Student: The target is the type I restriction enzyme HsdR N-terminal domain-containing protein from Chitinophagaceae.

Target sequence: MITINYPKFNFKIKEEKSKKLIFDEVRKLWVRLTPEEWVRQNFLQYLIQQKHYPASLIAVEKEIFIADVKKRCDIIIYKNSQPFIIVECKEMNVPINEKVINQILTYNQSLRVAILIITNGNSTFAYETLTQKTLTDIPEFNIA

Starting nanobody, numbered sequentially: EVQLVESGGGLVQAGGSLRLSCVASGITLDNYFIAWYRQPPGNERDWVATIFQDVPFYADSVKGRFTVSRDNAKNTLYLQMNSLEPEDTATYYCWDAKSMIWGQGTLVTVSS

A model of the two together, with the target as the first chain:
Amino acid sequence: MITINYPKFNFKIKEEKSKKLIFDEVRKLWVRLTPEEWVRQNFLQYLIQQKHYPASLIAVEKEIFIADVKKRCDIIIYKNSQPFIIVECKEMNVPINEKVINQILTYNQSLRVAILIITNGNSTFAYETLTQKTLTDIPEFNIA
Amino acid sequence: EVQLVESGGGLVQAGGSLRLSCVASGITLDNYFIAWYRQPPGNERDWVATIFQDVPFYADSVKGRFTVSRDNAKNTLYLQMNSLEPEDTATYYCWDAKSMIWGQGTLVTVSS
């Protein structure tokens, strides 16, 4: 398991009709600030600001099709115009245990992405599919 | 060794208020993830409130009545409970997700 020490990122947060909203800088729209959304937004900014992934290569809550099966992904990072990393976000109160990991690996096996990440904000699991290896850190964006 | 110690529980009349404290040692309560849970008599533990990156979240049953906060200088998590109802009767626990450690709990009894 990876423990991420999140910096305090600057977010735009507002309240409308007794609901808290957060501005998603990738999608350029306001979304409801739920526990899972807060995890997603913090992890998104971690990827961009700390791991240097270009925002232009990231999609958020996008539906993709693999072999005619529709899948909605929390965060997708693209490389060479293909899904390269998939991130599944859970709210912080959902433990990331072996059962949760196995369910998500099984659900995502047909996507054939290089790296699968599962996070609840406090704990993060990263799996490199080609080497079948659990990672000890989120890889930085490699420009080499 | 990680330790979480809850205090501030007691007997209170319905409509009353209590403030719970959770003092941490062996870890630093920071902006990551800290939570309150409660276990009503004869029931399973239920999530109550979480603070993560300085943003609080609440279970629907306590929204507007409970406030979670943190004092980093005292390494202490607080739960301010207002407008208490008999259904709030439970043992209240502080939980740290990193260490997966529970405190021993503090009992809150709300009489009708």

Tutor: All the structures and binding effects here are computed predictions, not measurements.

Student: Is the T50I variant, in CDR2, predicted to be the better binder?

Tutor: Yes, predicted better. Like the threonine before it, Ile50 lies against the target's Met92. Trading a hydroxyl for more hydrocarbon probably suits that greasy methionine. This becomes the working design.

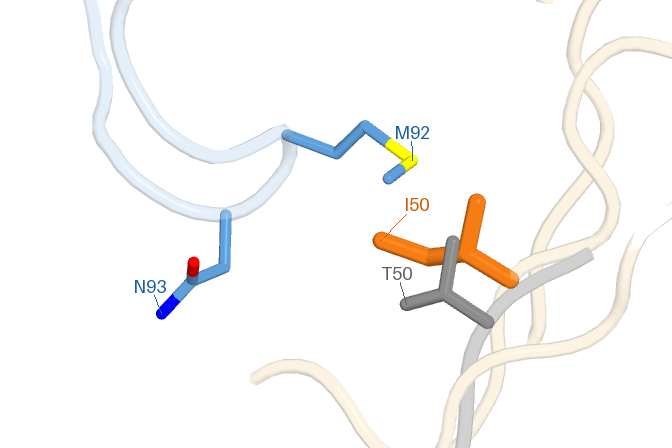
T50I beside Met92 and Asn93, with the old side chain gray, the new one orange and target residues blue. Only one of the repeated predictions is pictured each time, with dashes for its possible hydrogen bonds; the discussion ignores those that don't recur across predictions.

Student: Is Q53L, also in CDR2, likely to strengthen binding?

Tutor: Yes, likely. Gln53 hydrogen-bonds to the target's Asn42 and Pro7 backbone. Leucine gives up those bonds but keeps touching the target's Trp38 and Asn42 and adds Tyr6, so nonpolar contact with the rings may compensate. Leu53 carries forward.

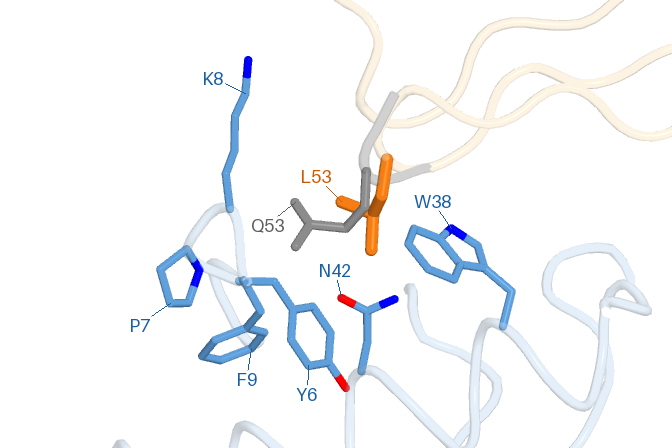
Q53L among the target's Tyr6, Pro7, Trp38 and Asn42.

Student: Is N31S/F57W/M100K, with a mutation in each CDR, a stronger binder than the working design?

Tutor: No, it is predicted to be far weaker, with no reliable placement on the target. Asn31 and Met100 have no steady contacts to lose, while Phe57 sits against the target's Leu33, Thr34, Pro35, Trp38 and Met92. This step cannot single out a cause.

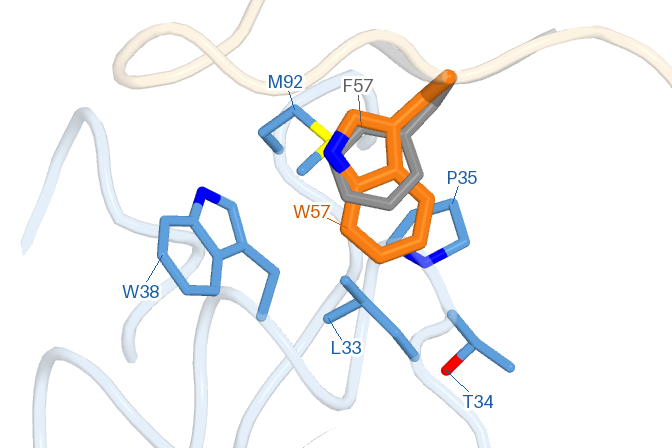
F57W overlaid on the earlier pose, near the target's Pro35, Trp38 and Met92.

Student: Is F57W alone likely to make the binder stickier?

Tutor: No, likely much less sticky. The larger ring touches the same target residues as phenylalanine, so the contacts don't explain the drop. Phe57 stays.

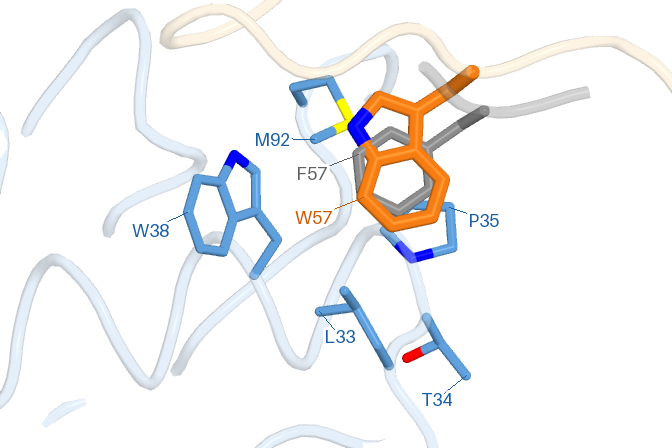
F57W beside the target's Leu33, Thr34, Pro35, Trp38 and Met92.

Student: Would F52Y/V55S/F57V, all in CDR2, strengthen the grip?

Tutor: No, the predicted grip is far weaker, and the binder's position becomes uncertain. All three original residues touch the target's Trp38, and Phe52 also reaches Met92 and Gly121. Adding hydroxyls and removing a ring may spoil this hydrophobic cluster, though the effects cannot be separated.

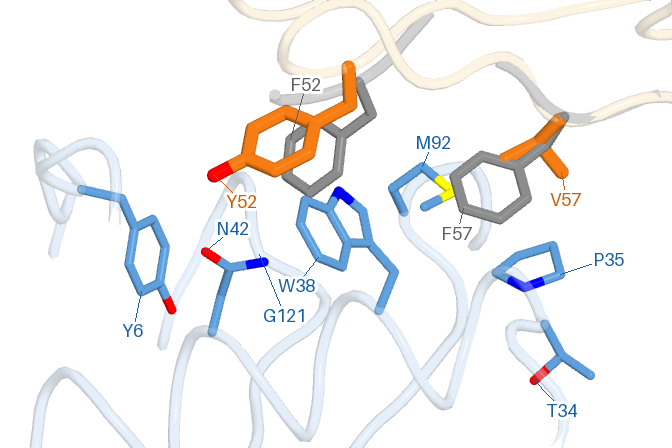
F52Y and F57V overlaid on the earlier pose, around the target's Trp38 and Met92.

Student: Rank M100K, in CDR3, against the working design: which binds more strongly?

Tutor: The working design, by a wide predicted margin. Neither methionine nor lysine holds a steady contact with the target here, leaving the loss unexplained.

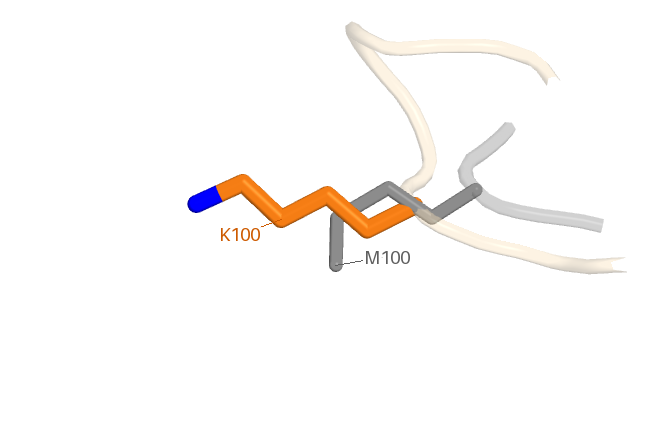
M100K, with no target residue close enough to draw.

Student: Is the Y32R variant, in CDR1, predicted to bind better?

Tutor: No, predicted worse. Tyr32 hydrogen-bonds to the target's backbone at Ile4 and Gly121. Flexible, charged arginine keeps no steady contact, and losing those anchors probably accounts for the decline.

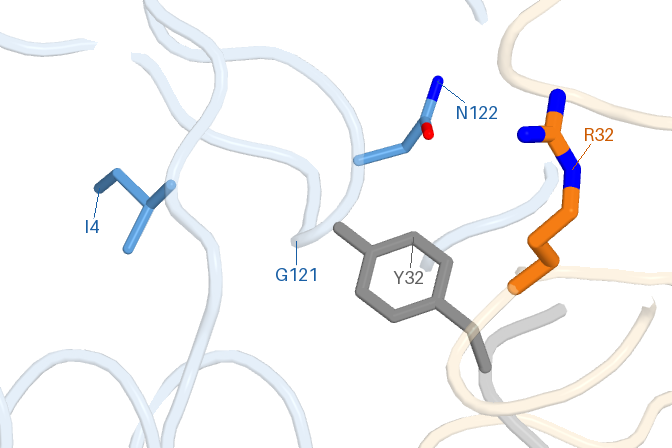
Y32R near the target's Ile4, Gly121 and Asn122.

Student: Is F52R likely to strengthen binding?

Tutor: No, it probably weakens it greatly, and no dependable bound arrangement emerges. Phe52 nestles against the target's Trp38, Met92 and Gly121, with a backbone hydrogen bond to Trp38. A charge is presumably costly in such nonpolar surroundings.

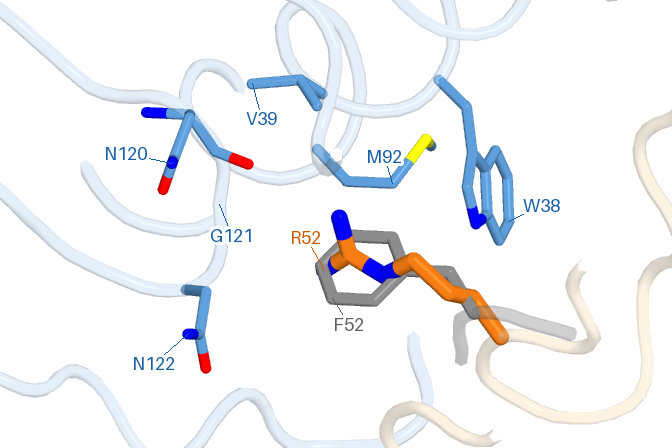
F52R overlaid on the earlier pose, near the target's Trp38, Met92 and Gly121.

Student: Is Y32R/L53Q/D54E stronger than the working design?

Tutor: No, far weaker in the prediction. Gln53 regains its hydrogen bonds, but Arg32 again lacks tyrosine's anchors. In CDR2, Asp54's salt bridge to the target's Lys8 dwindles to a glancing contact with the longer glutamate. The fall exceeds that of Y32R alone, but either added mutation could contribute.

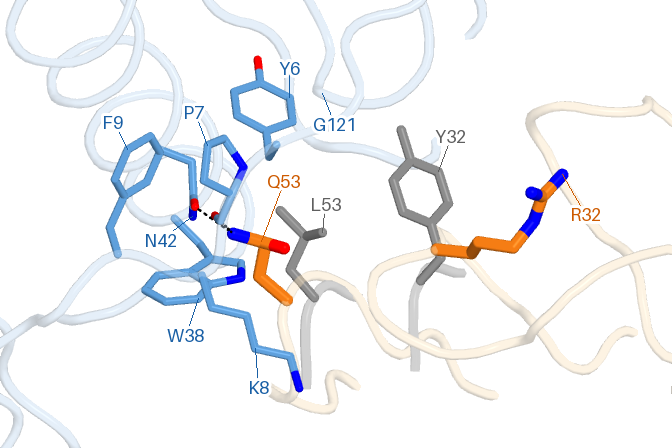
L53Q and Y32R near the target's Tyr6, Trp38, Asn42 and Gly121.

Student: Is I50S likely to make the binder stickier?

Tutor: No, likely far less sticky. Ile50 rests against the target's Met92 and, in the working design, Asn93, whereas serine only grazes Met92. Together with the threonine result, this suggests the position rewards nonpolar bulk.

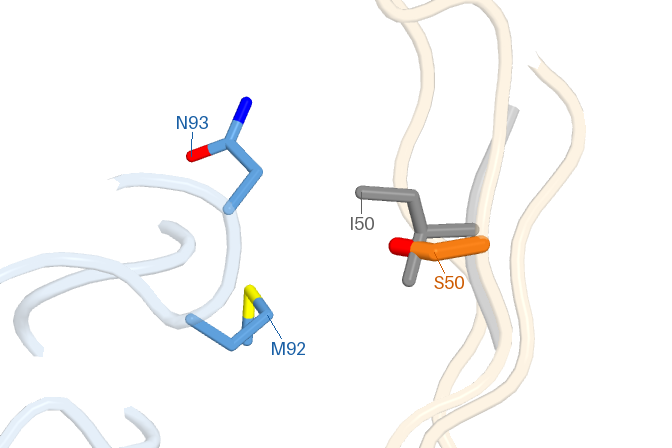
I50S beside the target's Met92 and Asn93.

Student: Would F57Y strengthen the grip?

Tutor: No, it is expected to weaken it sharply, and the binder has no convincing placement. Tyrosine adds only a hydroxyl, which may be hard to accommodate on the largely nonpolar patch around the target's Pro35 and Trp38.

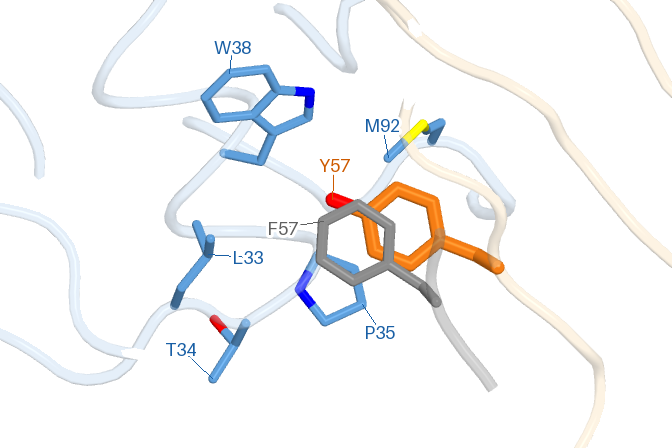
F57Y beside the target's Leu33, Pro35, Trp38 and Met92.

Student: Which ranks higher, Y32R/P56T/F57G or the working design?

Tutor: The working design is predicted to bind far more strongly, and the variant's placement is unreliable. It gives up Tyr32's anchors, Phe57's whole side chain and a CDR2 proline that brushes the target's Lys20. Any of these could matter.

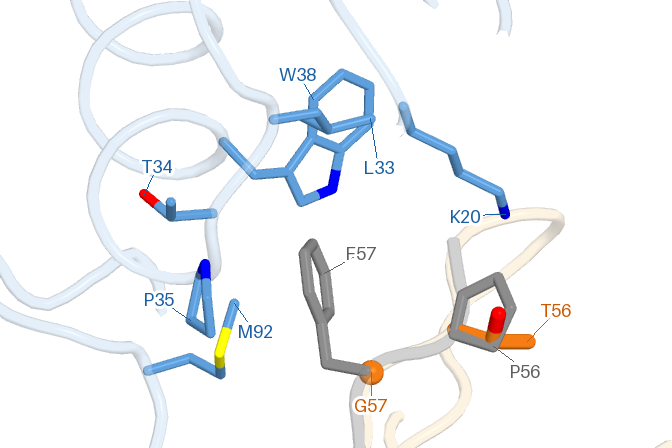
F57G and P56T overlaid on the earlier pose, near the target's Lys20, Pro35 and Trp38.

Student: Is the P56E variant predicted to be the better binder?

Tutor: No, predicted much worse. Glutamate only skims the target's Lys20, as proline does, and forms no salt bridge. The binder's Tyr37 even gains a hydrogen bond to the target's Asn93. The contacts offer no explanation, though proline's rigidity may help shape CDR2.

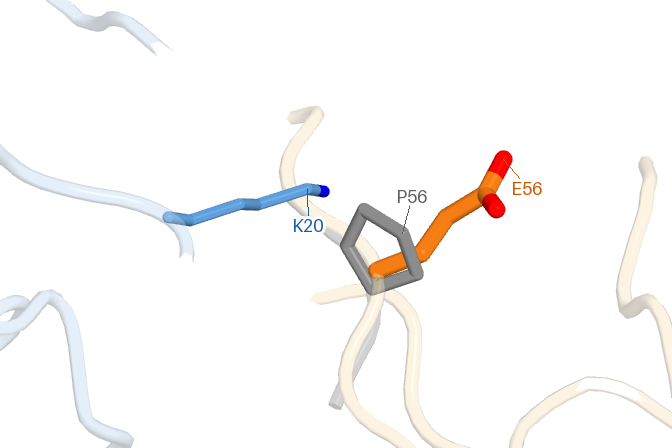
P56E near the target's Lys20.

Student: Is Y32N likely to strengthen binding?

Tutor: No, it probably weakens it. Asparagine can form hydrogen bonds but makes no steady contact here, perhaps being too short to reach the target's Ile4 and Gly121.

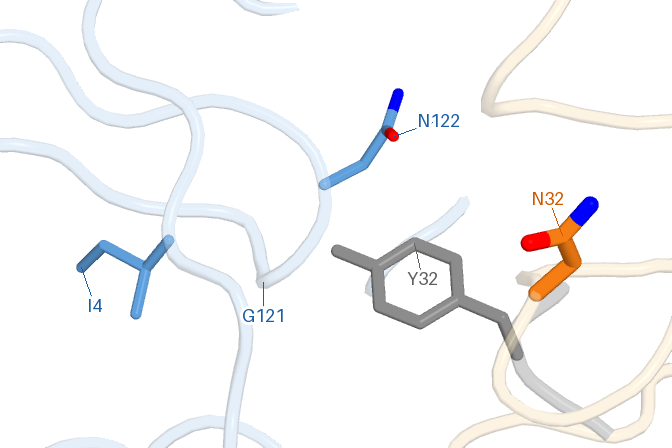
Y32N near the target's Ile4, Gly121 and Asn122.

Student: Is Y32H stronger than the working design?

Tutor: No, weaker by prediction. Histidine keeps a ring but loses both backbone bonds and merely brushes the target's Asn122. Tyrosine's particular reach and hydroxyl seem to matter, so it stays.

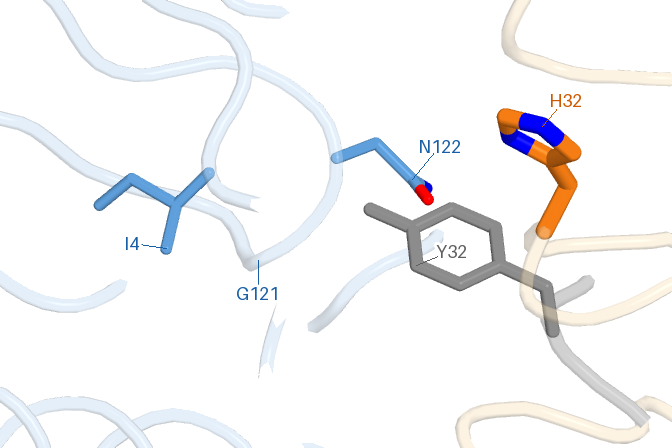
Y32H near the target's Ile4, Gly121 and Asn122.

Student: Is L53Q/F57W/M100K likely to make the binder stickier?

Tutor: Yes, likely stickier, and it becomes the working design. Gln53 restores hydrogen bonds to the target's Pro7 backbone and Asn42 while keeping leucine's contacts. Trp57 covers the same patch as phenylalanine, and Lys100 now hydrogen-bonds to the target's Thr3. The binder's Tyr32 loses its Gly121 bond but settles along the target's Ile4, Asn5 and Tyr6.

F57W and M100K each fare far worse alone, and leucine earlier outperforms glutamine, so no single mutation earns the credit. Together they may seat the binder a little differently.

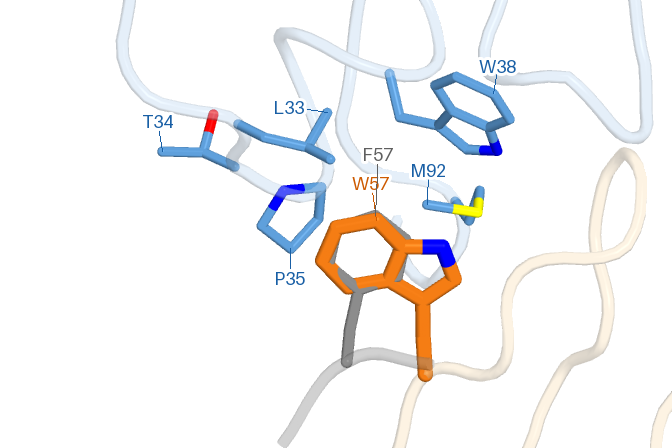
F57W against the target's Leu33, Thr34, Pro35, Trp38 and Met92.

Student: Which design is best overall?

Tutor: This last one, which differs from the start by T50I/F57W/M100K. It is predicted to bind far better than the starting nanobody, with a confidently modelled interface.

Final sequence: EVQLVESGGGLVQAGGSLRLSCVASGITLDNYFIAWYRQPPGNERDWVAIIFQDVPWYADSVKGRFTVSRDNAKNTLYLQMNSLEPEDTATYYCWDAKSKIWGQGTLVTVSS

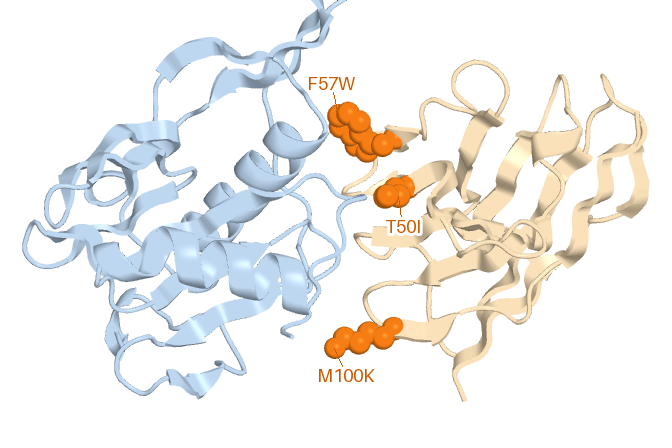
The final complex, target pale blue and binder pale orange, with side chains that differ from the start as orange spheres.

Student: What does this target want from a binder?

Tutor: The predictions favor a hydrophobic CDR2 surface over the target's Trp38 and Met92: nonpolar bulk at 50, phenylalanine at 52 and an aromatic ring without a hydroxyl at 57. Around that core, they favor Tyr32 bonded to the target's backbone, and the best design keeps Asp54 paired with the target's Lys8. Positions 53, 57 and 100 are best chosen together, since leucine, phenylalanine and methionine do well as a set, and glutamine, tryptophan and lysine do better.

They disfavor a small polar residue at 50, arginine at 52, tyrosine at 57, glutamate for Pro56, every tested replacement of Tyr32, and introducing Trp57 or Lys100 alone.